# Substitutions in a minibinder designed against RuvC

The target was the crossover junction endodeoxyribonuclease RuvC from unclassified Elusimicrobiota, or possibly one domain of it. The site was a largely helical surface combining hydrophobic side chains, accessible backbone and charged residues. All structures and binding effects described here were computational predictions, not measurements.

Target sequence: MIVLGIDPGLARCGWAVIEQNARKDNKIIDFGCIETKATTELPQRLTALYSTLEEIINKYKPHVVSLEKQYLFMNNKSVLATSQARGVIVLVAARNNLPIREYNPKLVKMSVTGYGAADKQQIQRMVKILLKLKEIPTPDDIADAMAVGLCHLNSASLNLKL

Starting 90-residue minibinder: DDILDYLAKDKKDKRLFKKFQRLVRELAKDGSDKIKRQAAKVVKEMAKRHGEKGLKKMADAFRQFGMFAYAAIFNLLLKEILAARKKKKQ

The predicted pose of the binder on its target:
Amino acid sequence: MIVLGIDPGLARCGWAVIEQNARKDNKIIDFGCIETKATTELPQRLTALYSTLEEIINKYKPHVVSLEKQYLFMNNKSVLATSQARGVIVLVAARNNLPIREYNPKLVKMSVTGYGAADKQQIQRMVKILLKLKEIPTPDDIADAMAVGLCHLNSASLNLKL
Amino acid sequence: DDILDYLAKDKKDKRLFKKFQRLVRELAKDGSDKIKRQAAKVVKEMAKRHGEKGLKKMADAFRQFGMFAYAAIFNLLLKEILAARKKKKQ
């Protein structure tokens, strides 16, 4: 029961690999952030994102990819860049036969902090505690990836009535 | 609260349960070891009152009612308490 949580982004894409055992213990296996520079051409940025995610998938063999649901109510260019990164994530998951689960941002916050309007610092504190981290990871995108990964594992525990 | 009616035996249980919920929210705001220790004290008192089976039922109920952050913190603190008790016996 291994989840790959991803916080999509073109300049920075946070990722976290979390394992849940049969006793519902969550263990951080590895995490990081994929960074590409705005001065790099878009095809090369998308290729780097794809290649790095595929290496992570091959190394850790996750069972599912967990994403935060994208809202289309915002009118800004960050939505476009995020959508491009999400397209790459969907493609790499499909090429590796991985299901994708998407979660409402409010649900992610509720699942990790108990508070649907939690800010980034509150999420960071709770993922540190829940995953027994020595320090809050940087950049912030990593903690967000950890949060959506935990949200999946929490939600999957409720849905798996075996 | 429906979960309180499901879990609490008496008035003291309701107070402990409400205190635990408040401390989890305070952990998100503060994150200090002081708040964590206060939450651990509440879980220890619940353990004395309910035993391990009762605490497992509480953790499962948190998940059943969709209170995943509370379930996760409760289970983390419970496992730390139980591990500490085993070390002292050995």

Initially, binder helix 2 lay against target Y115, R125, M126 and I129. Binder helix 5 covered target S111 to G114, M126 and L130, and reached D25. Each variant was made from, and compared with, the best design so far.

## K29A and A69K

Predicted binding was far weaker with K29A and A69K, which were discarded. Binder K29 had hydrogen-bonded through its backbone to target R125, while binder A69 had rested against target V112 and T113, sharing a backbone hydrogen bond with S111. The variant could not be placed reliably. Lysine may have been too large for this close approach, although neither substitution was tested alone.

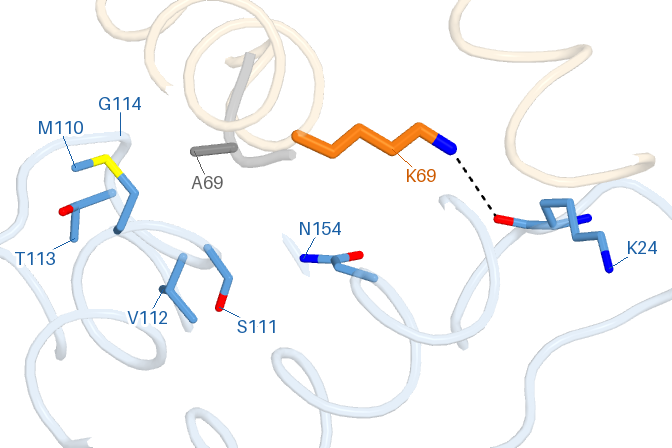
Binder A69K near target S111 to G114, with the old side chain gray, the new one orange and target residues blue. Here and below, any dashes link polar atoms that lie close in one sampled model; the description keeps to bonds found in a majority of the models.

## Q21E and A28V

Q21E with A28V left computed binding about the same and was not retained. Binder position 21 made no persistent contact either way. V28 kept alanine's contacts with target R125 and M126 and also reached T113 and Q122. However, binder R25 lost target Y115 and binder K79 lost its salt bridge to target D25, perhaps offsetting the added packing.

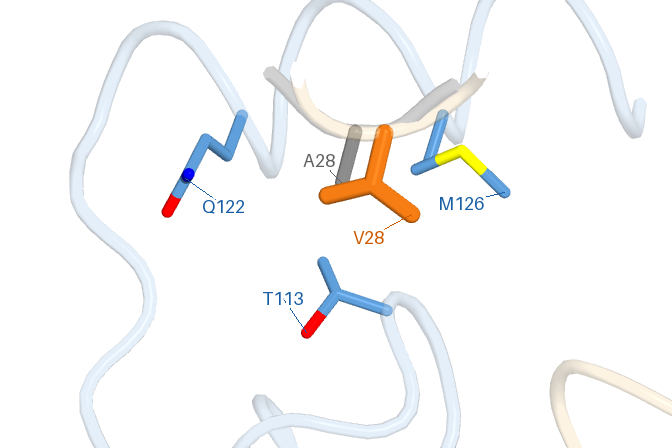
Binder A28V with target T113, Q122 and M126.

## R25Q, K29G and K79R

The calculation was essentially indifferent to R25Q, K29G and K79R, so the starting design stood. Binder Q25 exchanged contact with target Y115 for a hydrogen bond to the G114 backbone, and binder R79 preserved the salt bridge to target D25. G29 still bonded to target R125, an interaction that required no binder side chain.

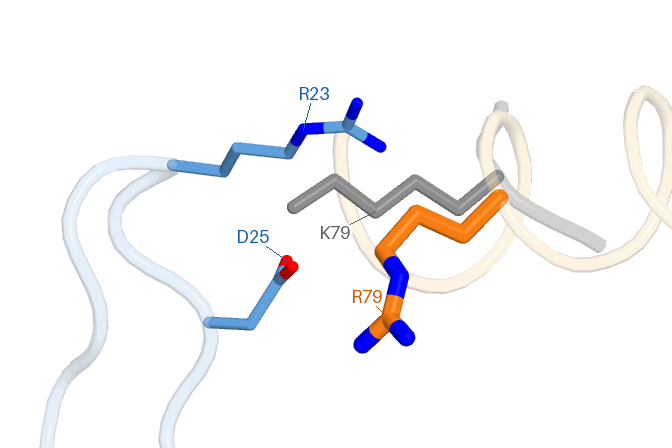
Binder K79R beside target R23 and D25.

## K29H, D30R and I73F

Computed binding went down with K29H, D30R and I73F, and none was kept. Binder K29 had bonded to target R125, which D30 grazed, and binder I73 had nestled against target M126 and L130. The new arrangement was uncertain. Phenylalanine may have crowded that hydrophobic patch, or arginine may have repelled R125.

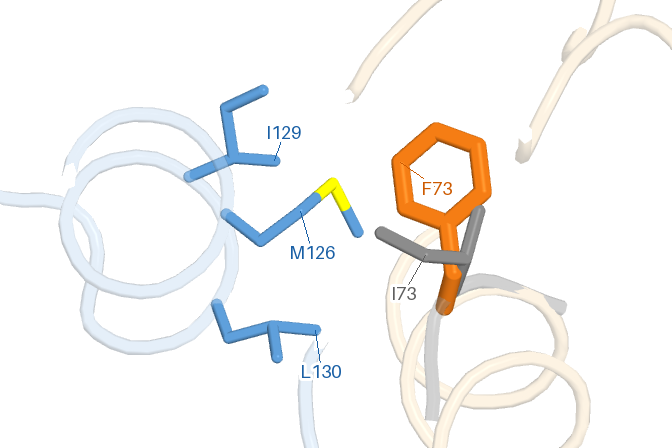
Binder I73F with target M126, I129 and L130.

## K29N, R63E and A69Y

The combination K29N, R63E and A69Y was disfavored by the calculation and dropped. Previously, binder K29 and A69 had supplied backbone hydrogen bonds, and R63 had brushed target L158. No dependable complex emerged, but a bulky residue at binder position 69 could again have obstructed the approach to target S111.

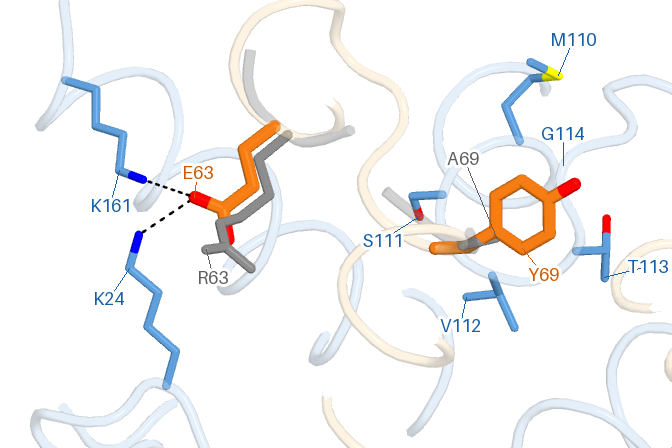
Binder A69Y and R63E with target K24, M110 to G114 and K161.

## L27P and E80L

L27P with E80L made predicted binding much weaker and was set aside. Binder L27 had leaned on target I129, whereas E80 had no lasting contact. The variant's position was unresolved. Proline lacks a backbone amide hydrogen and plausibly distorted helix 2 beside the residues that bonded to target R125.

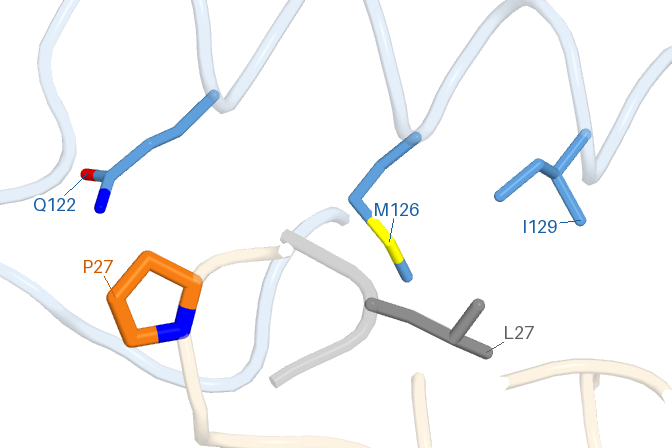
Binder L27P, overlaid on the earlier design's pose, with target Q122, M126 and I129.

## K29R and A59R

With K29R and A59R, computed binding went up, giving a new best design so far. Binder R29 retained the backbone bond to target R125, and position 59 remained without a stable contact. Elsewhere, binder N75 gained a hydrogen bond to target D25, while binder R25 lost target Y115. Contacts at the substituted positions did not explain the gain.

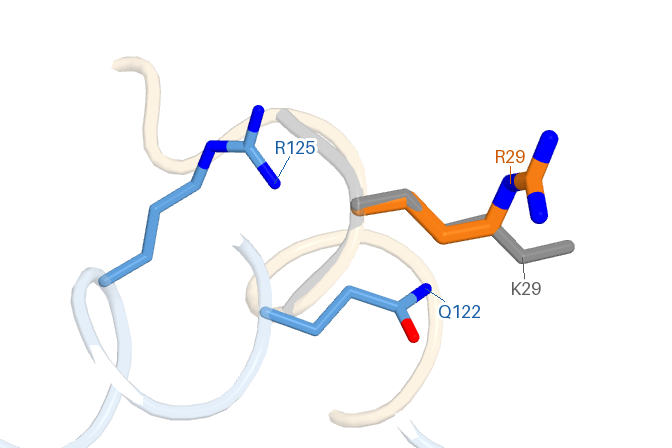
Binder K29R near target Q122 and R125.

## D30T and K79L

The calculation favored D30T with K79L, and both were carried forward. Binder T30, like aspartate, only skimmed target R125. L79 gave up the salt bridge to target D25 and instead lay against R23 and D25. Binder L27 also gained target M126, F68 gained target L107, and N75 moved its hydrogen bond from target D25 to the R23 backbone. Broader packing may have outweighed the lost charge pair.

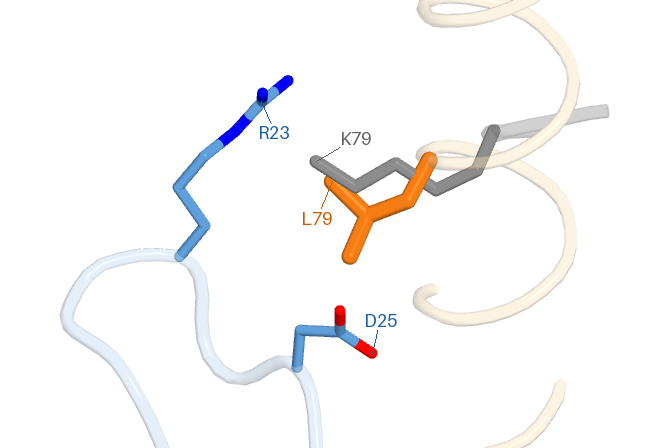
Binder K79L with target R23 and D25.

## G31E and Y70N

G31E and Y70N sent computed binding sharply down and were not adopted. Where glycine had made only glancing contact, binder loop residue E31 met target R125, K128 and I129, forming a salt bridge with K128. However, binder N70 lost tyrosine's contact with target G114, and binder L27 lost target M126. An exposed salt bridge may have been poor compensation for an aromatic ring covering target backbone.

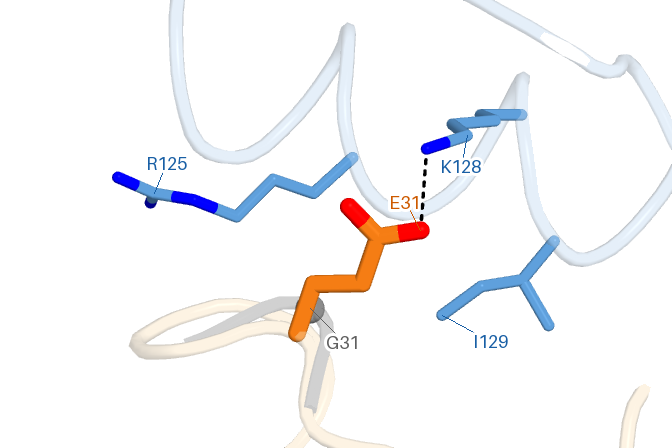
Binder G31E with target R125, K128 and I129.

## A69S and A72V

Predicted binding was far weaker after A69S and A72V, so neither was retained. Binder A69 had fitted against target S111 to T113, and A72 had lightly touched target L130 and N154. The variant had no reliable placement, suggesting that even modest enlargement at one or both positions was hard to accommodate.

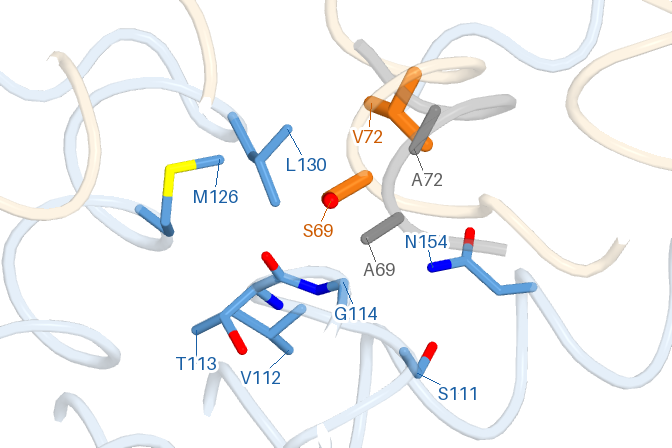
Binder A69S and A72V with target S111 to G114, M126, L130 and N154.

## A72V and L82M

A72V paired with L82M was strongly disfavored by the calculation and discarded. Binder A72 had only marginal contact with target L130 and N154, as had binder L82 with target R23. The complex was again uncertain. The recurrence of A72V pointed toward valine, which is branched and less suited to helices than alanine, but it was never tested alone.

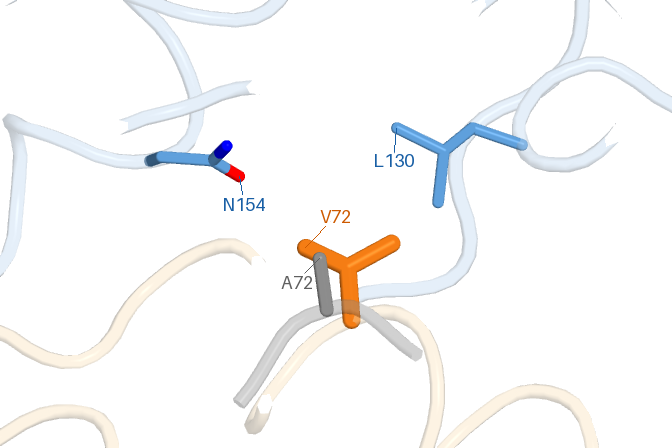
Binder A72V near target L130 and N154.

## T30D and N75E

Computed binding fell steeply with T30D and N75E, leaving the best design so far unchanged. Binder position 30 still grazed target R125. E75 touched target K24 but lacked asparagine's hydrogen bonds to the R23 and K24 backbone, and binder L27 lost target M126. Glutamate's inability to donate such bonds offered one explanation, though the return to D30 may have contributed.

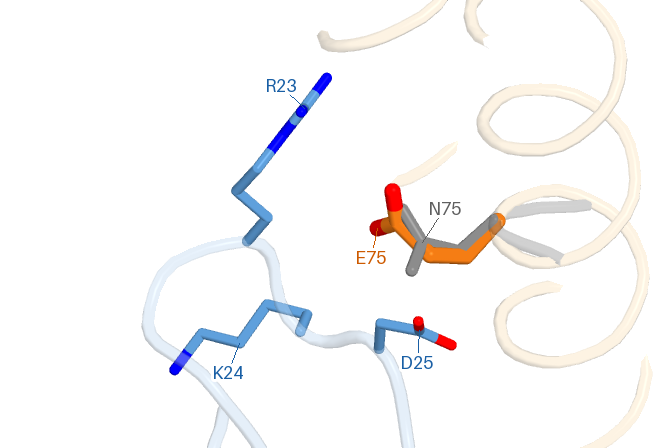
Binder N75E with target R23, K24 and D25.

## T30E, A69T and L79D

Together, T30E, A69T and L79D gave much weaker predicted binding and were dropped. Binder T30 had brushed target R125, A69 had adjoined target S111 to T113, and L79 had covered target R23 and D25. No trustworthy arrangement was obtained. Threonine may have crowded the backbone contact, and aspartate may have repelled target D25.

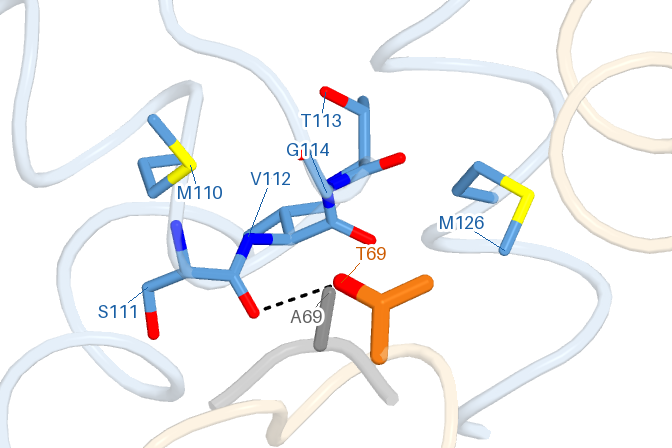
Binder A69T with target M110 to G114 and M126.

## V24K and G31Q

The calculation heavily disfavored V24K with G31Q, and neither was kept. Binder V24 had been just within reach of target M126, and G31 of target R125 and I129. The variant could not be positioned with confidence. Charge near the hydrophobic patch or lost glycine flexibility might have been responsible.

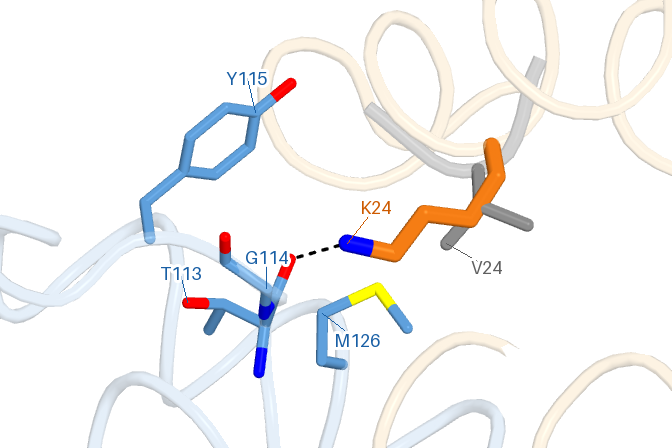
Binder V24K near target T113, G114, Y115 and M126.

## K11E, K41E and K56I

Predicted binding was stronger with K11E, K41E and K56I, which entered the best design so far. These positions, in binder helices 2, 3 and 4, had no persistent target contact before or after, although binder L76 gained target I129. The contacts explained little. Reducing the binder's positive charge may have eased repulsion from a site rich in lysine and arginine.

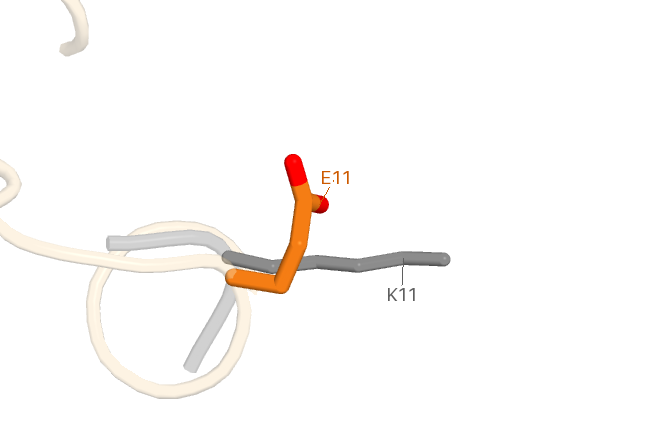
Binder K11E, with no target residue close enough to be drawn.

## D1S and L82E

D1S and L82E raised computed binding and were retained. The binder's first residue made no stable contact in either form. In helix 5, L82 had scarcely reached target R23, whereas E82 formed a salt bridge with it. This pairing was the likelier cause, though it was not isolated.

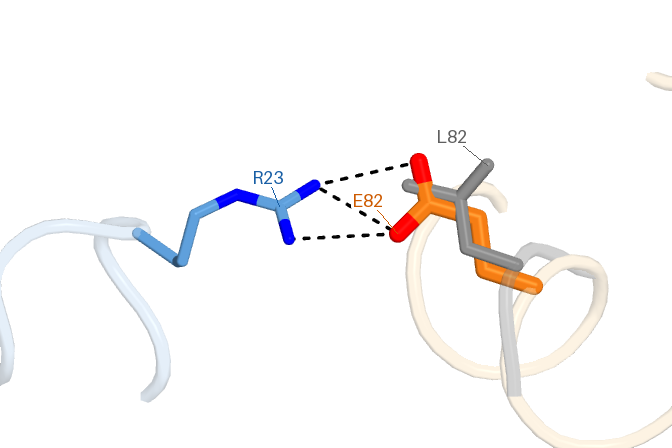
Binder L82E beside target R23.

## The resulting design

The overall best design carried D1S, K11E, K29R, D30T, K41E, K56I, A59R, K79L and L82E. Its predicted binding was far stronger than that of the starting design, and its interface was modelled with confidence.

Final sequence: SDILDYLAKDEKDKRLFKKFQRLVRELARTGSDKIKRQAAEVVKEMAKRHGEKGLIKMRDAFRQFGMFAYAAIFNLLLLEIEAARKKKKQ

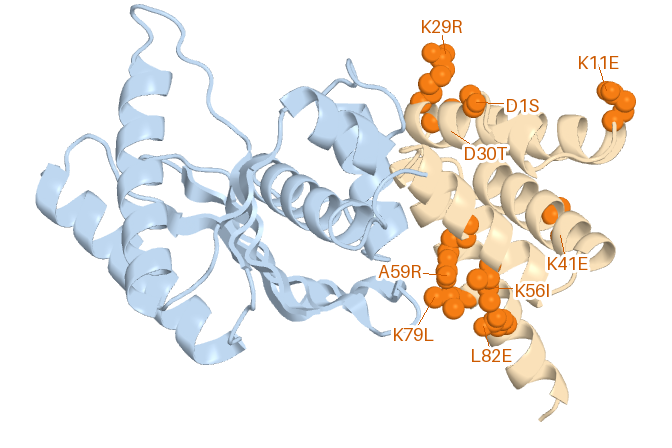
The whole final complex, with the target pale blue, the binder pale orange and side chains that differ from the start as orange spheres.

## What the predictions favored

The predictions favored a hydrophobic center, with binder L27, A28, I73 and L76 covering the patch of target M126, I129 and L130. Aromatic binder residues flanked it, F68 against target L107, S111, N154, S155 and L158, and Y70 over target G114. The binder backbone bonded to target R125 through positions 28 and 29, and to target S111 through a small alanine at 69.

Near target R23 to D25, the favored binder offered a hydrogen-bond donor at 75, leucine at 79 and an acidic residue at 82. Fewer lysines outside the interface also accompanied stronger predicted binding.

Disfavored variants contained residues larger than alanine at binder positions 69 or 72, proline at 27, lysine at 24, phenylalanine at 73, acids at 75 or 79, or replacements of G31 or Y70. Each came with other substitutions, so these were inferred features to avoid, with their individual effects unresolved.